A nanobody against the S4 RNA-binding domain of tyrosine--tRNA ligase

Our target is the S4 RNA-binding domain of tyrosine--tRNA ligase from Caldanaerobacter subterraneus subsp. tengcongensis: RKIVDVLFEAKVIPSKSEGRRLIQQGGLYINDKRVENVDECIKEEMVKENAILVRKGKKEYHRLLV

Our starting binder is a nanobody of 125 residues: AVQLQASGGGFVQPGGSLRLSCAASGFTSSIKIMGWFRQAPGKEREFVSAISWSSGRTYYADSVKGRFTISRDNSKNTVYLQMNSLRAEDTATYYCAALRSGILSISSYNPIDYWGQGTQVTVSS

The two are predicted to dock like this:
């Protein structure tokens, strides 16, 4: 599944368009690694303890239970 | 709409056990996750436990792992929280929550679709 689709379903982003814009601006991180490709998919290595740690910008953290 | 009715709270000594129930009614076919949050006086509401309706996969906050068990009865649209080895810090109002989304985000920006009224759990000697 694409990262933006998962973020939208989890209500981390209000729309997929806003999620793509966030990635293009360099404002989205998974496990403190910047997401650079708007079409990137969730990978098994991103899941730690049944969760994905997402950061929007500097201070907005989300733990997505998967 | 969906209504959530939580029950089973009470007073218990440290080390004791309680079982919370939350029954869902109304348009329950939309629910994909149910769970529990709690709020102690002067603190923010915090995640406790959740269960996926379709997969049965369970999730726990670190503070309750090994002590609390979430389960469900799909035929009754009900989730249960078995709370064992209770401690004073578990004292809080416990809120049942339901989500139409299949992915729960735990954060200060965690939009829950439905909340129940709380049930009080007090752990005191």
């Amino acid at each position: 599944r694409k990262i933006v689709d998962v973020l939208f379903e989890a209500k981390v982003i209000p729309s997929k368009s806003e999620g793509r814009r966030l990635i293009q601006q360099g404002g989205l991180y998974i496990n403190d690694k910047r997401v650079e490709n708007v079409d990137e998919c969730i990978k098994e290595e991103m899941v730690k303890e049944n969760a994905i740690l997402v950061r929007k910008g500097k201070k907005e953290y989300h733990r997505l239970l998967v | 709409a969906v209504q959530l009715q939580a029950s089973g709270g009470g007073f218990v000594q440290p080390g004791g056990s309680l079982r919370l129930s939350c029954a869902a009614s109304g348009f329950t076919s939309s629910i994909k996750i149910m769970g529990w949050f709690r709020q102690a006086p002067g603190k923010e509401r915090e995640f406790v436990s959740a269960i996926s309706w379709s997969s049965g996969r369970t999730y726990y906050a670190d503070s309750v792992k090994g002590r609390f068990t979430i389960s469900r009865d799909n035929s009754k649209n009900t989730v249960y929280l078995q709370m064992n080895s209770l401690r004073a810090e578990d004292t809080a109002t416990y809120y049942c929550a339901a989500l139409r989304s299949g992915i729960l985000s735990i954060s200060s920006y965690n939009p829950i679709d439905y909340w129940g009224q709380g049930t009080q759990v007090t752990v005191s000697s």

We number each chain sequentially, without an antibody numbering scheme. All structures and outcomes here are computed rather than measured, with each effect reflecting how a model rates the predicted interface.

The site combines a target helix carrying V6, E9 and A10, the loop residue K11, and a strand running through H62, R63, L64 and L65 toward the terminal V66. The binder's third complementarity-determining loop, CDR3, lies along that strand, pairing the backbones of its L104 and I106 with target L65 and R63. Binder I103 rests against the helix, and binder D113 forms a salt bridge with target K11. From CDR2, R57 and Y59 reach the end of the target chain. Each step mutates the best design so far, which we call the parent.

We begin with S101H, and computed binding goes down. The binder's serine hydrogen bonds to the backbone of target E9, whereas with histidine the model cannot place the binder reliably. Perhaps the ring is too bulky to stand in for a small hydroxyl. We keep the serine.

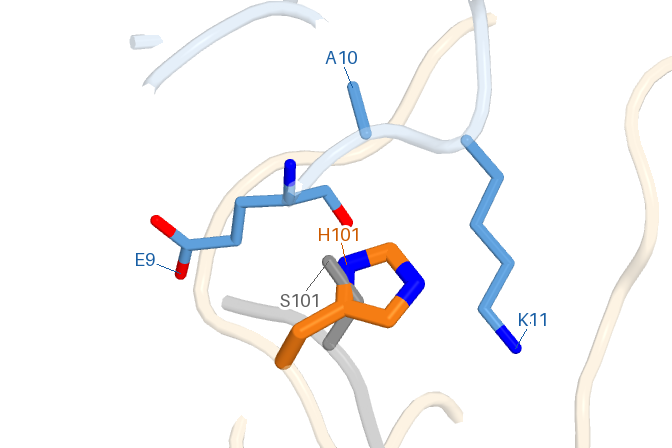
S101H beside target E9, A10 and K11, with the old side chain gray, the new one orange and target residues blue, as in all close-ups. These views use one predicted model apiece and draw its polar contacts as dashes; the description keeps to bonds found in a majority of the models.

Next comes P111S in CDR3, and computed binding stays about level. Proline sits against target K11, while serine only grazes A10 and K11. Elsewhere, binder S107 trades its hydrogen bond to target H62 for one to the R63 backbone. The changes bring no net gain, so the parent stands.

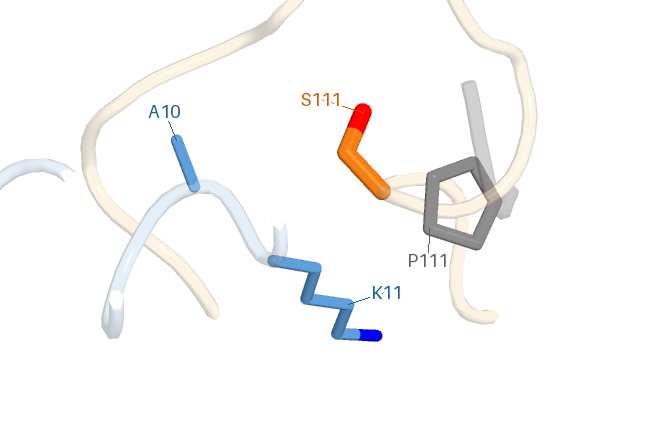
P111S near target A10 and K11.

With Y109L and P111A together, computed binding is essentially unchanged. Neither residue at binder position 109 holds a steady contact, and alanine at 111 only brushes target A10 and K11. Binder S105 and S107 both lose their hydrogen bonds to target H62, while S107 gains one to the R63 backbone. Neither mutation is carried forward.

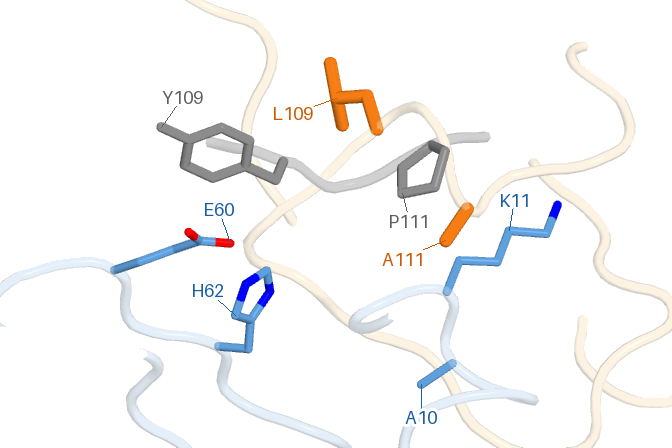
Y109L and P111A with target A10, K11, E60 and H62.

Now we combine L104I and S105N in the middle of CDR3. Computed binding goes up sharply. Isoleucine keeps leucine's backbone pairing and packing with target L65. Asparagine keeps serine's hydrogen bond to target H62, adds one to the A10 backbone, and lies against H62 and L64. Binder Y109 also meets target H62, although CDR2 gives up packing with target N50 and a hydrogen bond to V66.

The longer amide at 105 thus bridges the target's helix and strand. That is a plausible source of the gain, though this step does not separate the mutations. Both enter the new parent.

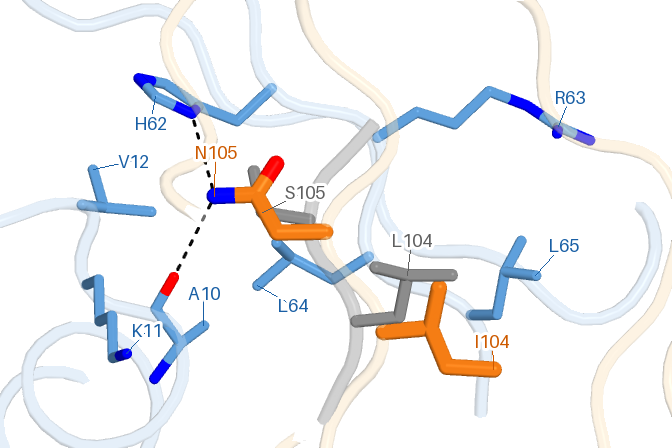
L104I and S105N among target A10, H62, L64 and L65.

The next step is N105Y, and computed binding goes down steeply. The parent's asparagine bonds to both target A10 and H62, but the tyrosine variant has no dependable predicted arrangement. An aromatic ring is probably too large for this space between helix and strand. Asparagine stays.

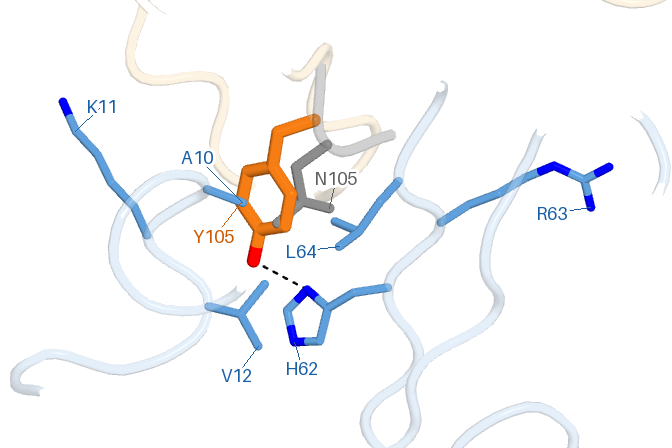
N105Y with target A10, K11, V12, H62, R63 and L64.

We then make P111A alone, and computed binding goes up. Alanine touches target K11, as proline does. Elsewhere, binder N105 and I106 gain packing against target A10 and R63, and binder Y59 recovers its hydrogen bond to the target's V66 backbone, while binder S107 and Y109 lose some contacts. Removing the rigid proline may let the loop settle differently. This design becomes the parent. The same mutation brings no gain alongside Y109L in the starting design, so its value seems to depend on its neighbours.

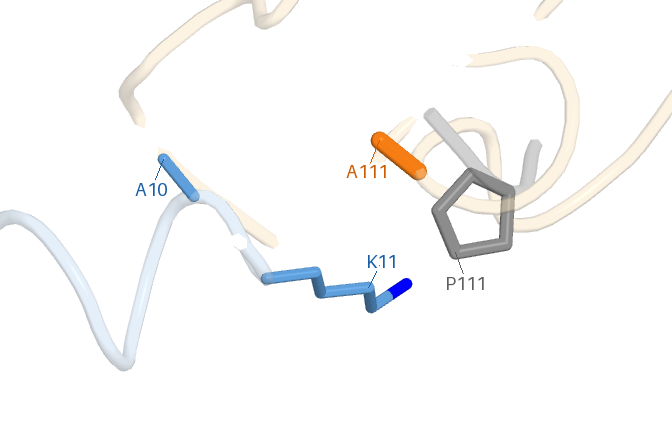
P111A next to target A10 and K11.

For I104L with I106T, computed binding goes down. Both binder positions keep their backbone pairing with the target strand. Threonine adds a hydrogen bond to the backbone of target R63 but loses isoleucine's packing against that residue, and binder I103 loses touch with target L64. The added bond may be poor compensation for the lost nonpolar surface. We retain the parent.

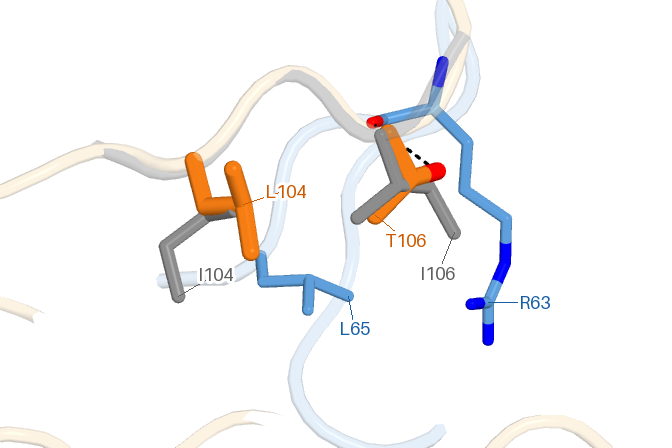
I104L and I106T along target R63 and L65.

Pairing I103F with I106V sends computed binding far down. Binder I103 nestles among target V6, E9, A10 and L64; phenylalanine keeps V6 and E9 but exchanges the others for V66. Binder N105 also loses its packing with target A10. Valine at 106 preserves the old contacts, which makes the ring's fit the likelier problem, though either mutation could contribute. Both are dropped.

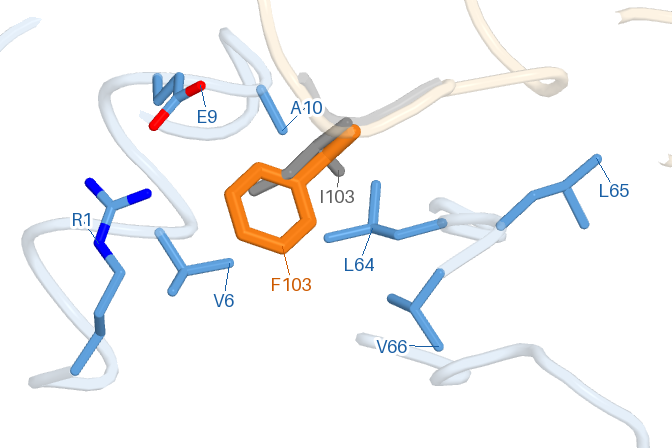
I103F among target V6, E9, A10, L64 and V66.

Here is I104L by itself, and computed binding holds roughly steady. Either isomer pairs with the backbone of target L65 and rests against that residue. We keep isoleucine, but this step helps us read earlier ones: it points to S105N as the main source of the earlier large gain, and to I106T as the costly member of its pair.

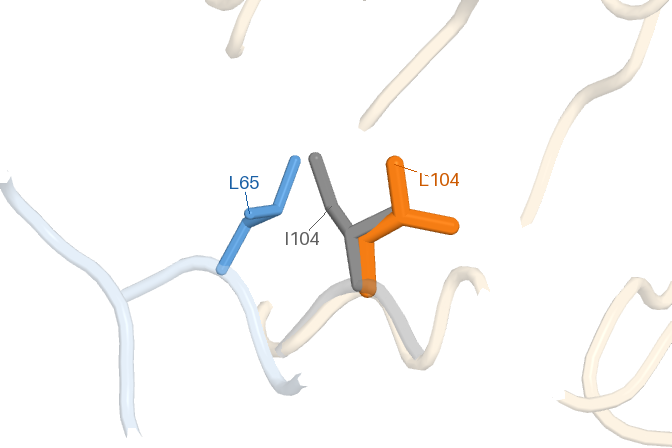
I104L beside target L65.

Next we introduce S52N in CDR2 and G102A in CDR3. Computed binding goes up. Binder position 52 has no lasting target contact before or after, and alanine at 102 keeps glycine's backbone hydrogen bond to target E9. Binder R100 is no longer close to target K11, which may ease repulsion, but that also happens in the previous step without benefit. Alanine might stiffen the loop; the contacts themselves do not explain the gain. We carry both mutations forward.

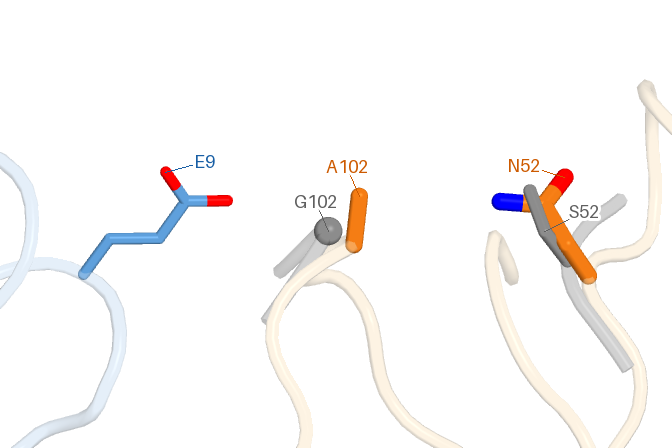
S52N and G102A, with target E9.

With Y59L and S107L, computed binding goes down a long way. Binder Y59 covers target L65 and V66 and hydrogen bonds to the V66 backbone, whereas leucine touches target A51 and L65. At binder position 107, leucine adds contact with target Y61 but loses serine's bond to the R63 backbone. Binder R57 swaps its hydrogen bond to target N50 for a salt bridge with E44, and framework F47 leaves target L65. The binder appears to shift as these polar anchors go, and we keep neither mutation.

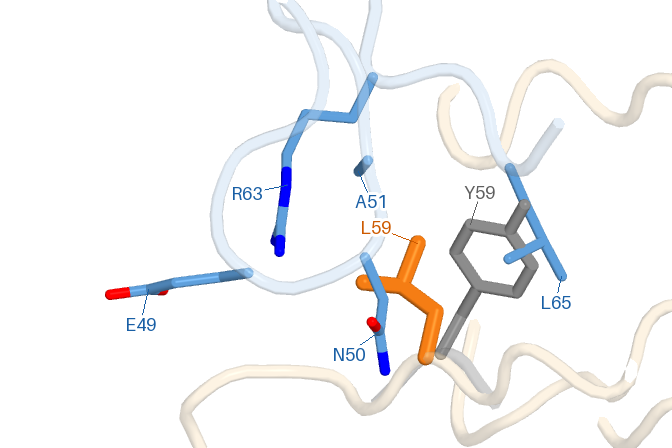
Y59L near target N50, A51 and L65, with the old binder laid onto the new pose.

R57I with I104Y takes computed binding sharply down. In the parent, binder R57 hydrogen bonds to target N50 and the V66 backbone, and binder I104 pairs with target L65. The variant yields no trustworthy pose. Isoleucine cannot make arginine's side-chain bonds, and tyrosine may crowd the strand, but we cannot apportion the loss. The parent remains.

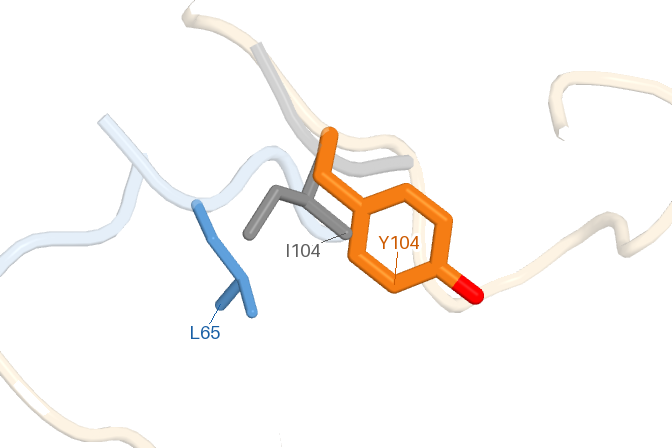
I104Y next to target L65.

We turn to I104L with N105F, and computed binding goes down heavily. The model no longer settles on a placement, so we have no new contacts to read. Since leucine at 104 is tolerated alone, suspicion falls on phenylalanine, which is bulky like tyrosine and cannot reproduce asparagine's hydrogen bonds to target A10 and H62. We discard the pair.

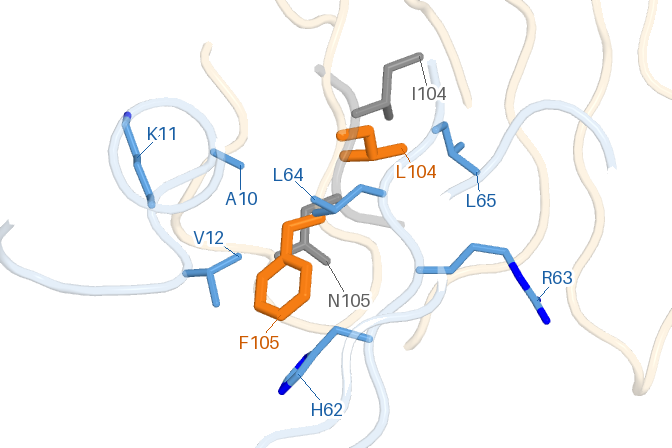
I104L and N105F with target A10, H62, L64 and L65.

Now I104L and I106T are applied to the current parent. Computed binding goes down, this time by a wide margin. Threonine again gains a bond to the target's R63 backbone at the expense of packing, and binder A111 loses the backbone hydrogen bond it makes to target K11 in this parent. Two backgrounds now suggest that position 106 needs its hydrocarbon surface, and both isoleucines stay.

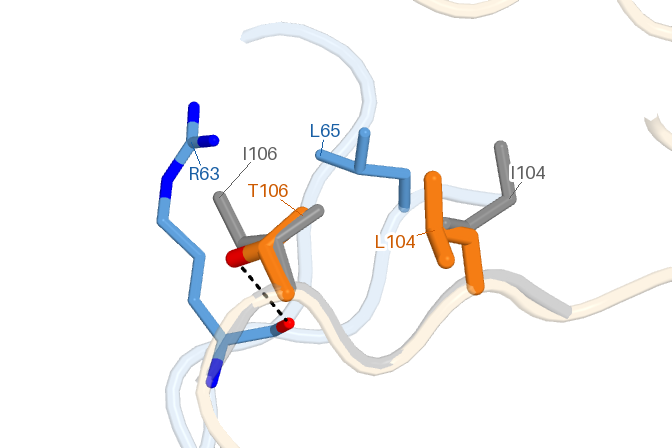
I104L and I106T beside target R63 and L65.

When I104L is paired with S107N, computed binding hardly moves. Asparagine preserves serine's contact with target H62 and its bond to the R63 backbone, and also reaches Y61. Meanwhile, binder A102 and A111 lose their backbone bonds to target E9 and K11. Position 107 seems to accept another small polar residue, but the parent is unchanged.

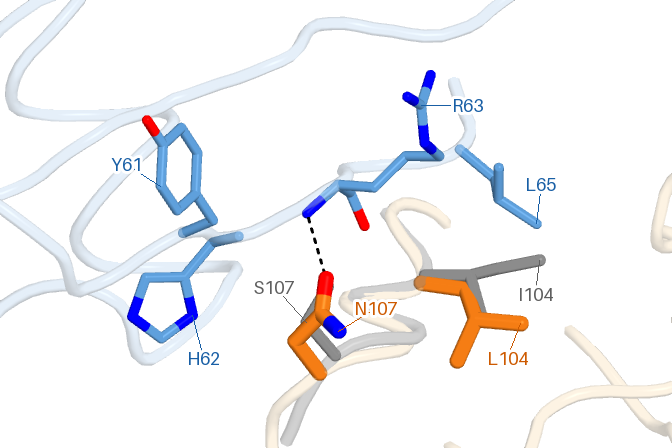
I104L and S107N along target Y61, H62, R63 and L65.

Then come I104V and I106M, and computed binding goes down markedly. Both new residues maintain the backbone pairing and packing along target R63 and L65. Between them, however, binder N105 loses its close fit against target A10 and H62. Reshaping its neighbours may unseat the asparagine, suggesting that hydrophobicity alone is not enough here. Neither mutation is kept.

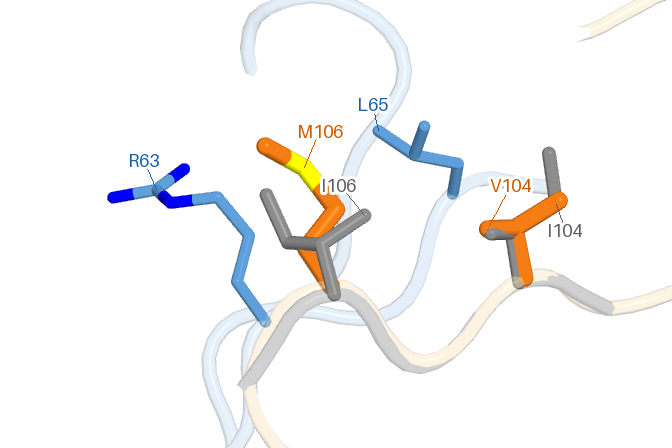
I104V and I106M with target R63 and L65.

For I104L with A111G, computed binding goes far down. Leucine holds the usual contacts with target L65, but glycine loses alanine's backbone bond to target K11 and scarcely reaches it. Binder N105 also loses packing with target A10. Given that I104L alone is neutral, glycine is the likelier cause, perhaps because it leaves the loop too flexible. We stay with the parent.

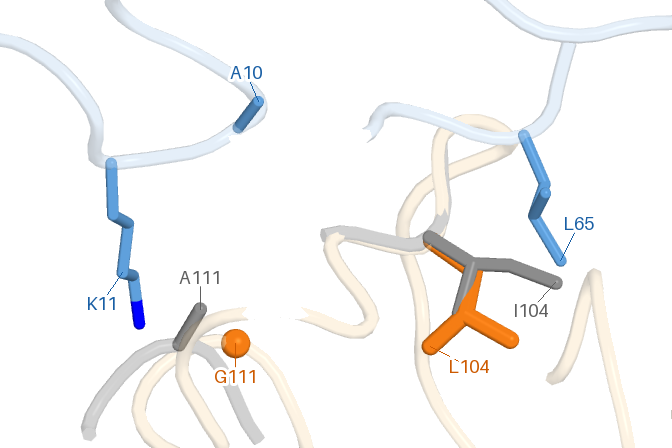
I104L and A111G near target A10, K11 and L65.

Combining R57H and I103D drives computed binding steeply down. No reliable complex emerges. Aspartate would put a negative charge where isoleucine meets the target's nonpolar V6, A10 and L64, right beside the acidic E9. Histidine may also be too short for arginine's bonds to target N50 and V66. Either could matter, and both are set aside.

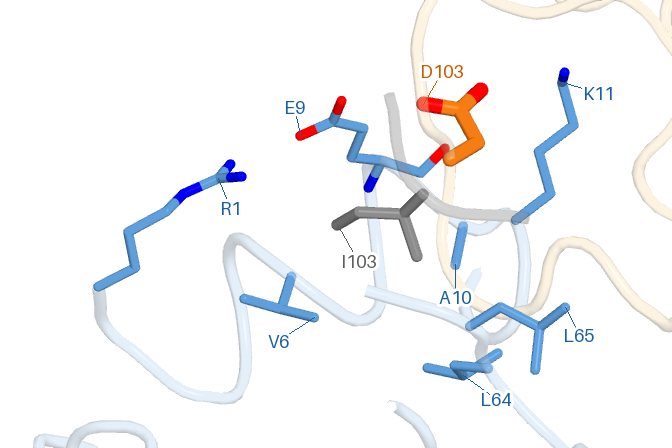
I103D among target V6, E9, A10 and L64, with the variant laid onto the earlier design's pose.

With N105A and A111D, computed binding goes down greatly. The binder's placement is again uncertain. Alanine lacks the amide that links target A10 and H62, and any attraction between the new aspartate and target K11 evidently fails to rescue the pair. We cannot separate their effects, and we keep neither.

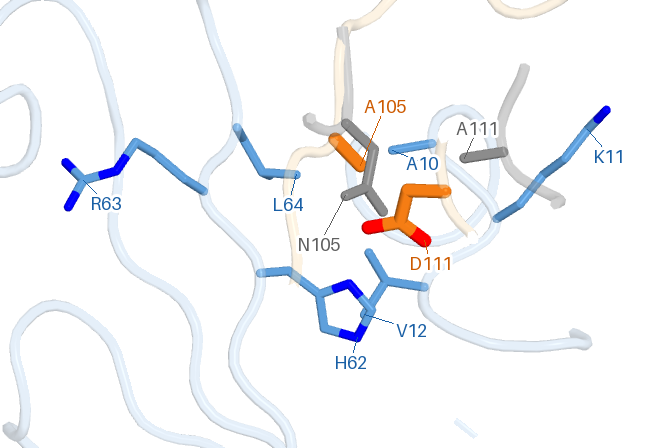
N105A and A111D with target A10, K11, H62 and L64.

The best design overall carries S52N, G102A, L104I, S105N and P111A. Its computed binding is far above that of the starting nanobody, and its interface is predicted with confidence.

Here is its sequence: AVQLQASGGGFVQPGGSLRLSCAASGFTSSIKIMGWFRQAPGKEREFVSAINWSSGRTYYADSVKGRFTISRDNSKNTVYLQMNSLRAEDTATYYCAALRSAIINISSYNAIDYWGQGTQVTVSS

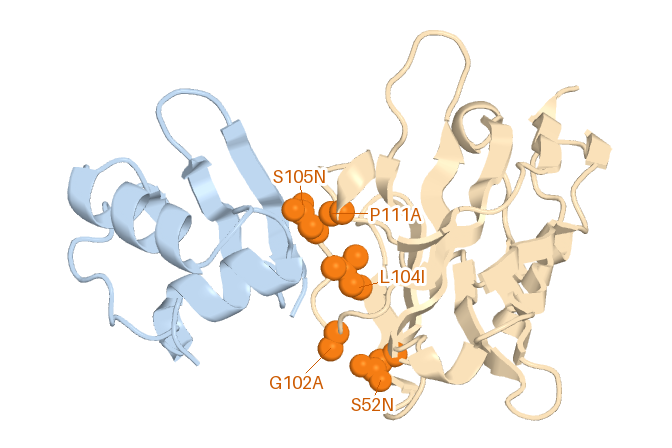
The whole final complex, with the target pale blue, the binder pale orange and side chains that differ from the start as orange spheres.

So what does this target want? The predictions favor a CDR3 that pairs its backbone with target R63 and L65 while reaching across to the helix. At its centre they favor asparagine at binder position 105, bonding to both target A10 and H62. Around it they favor branched hydrophobic side chains: isoleucine at 103, isoleucine or leucine at 104, and isoleucine at 106. Small residues suit the flanks, with serine at 101, alanine at 102 and 111, and serine or asparagine at 107. Binder F47, R57 and Y59 hold the end of the target strand, and binder D113 pairs with target K11, although F47 and D113 are never varied.

The predictions disfavor aromatic rings at binder position 105, histidine at 101, and probably threonine at 106 and glycine at 111. With less certainty, because the mutations come in pairs, they also argue against bulk or charge at 103, against reshaping 104 and 106 together, and against giving up the hydrogen bonds of binder R57 and Y59.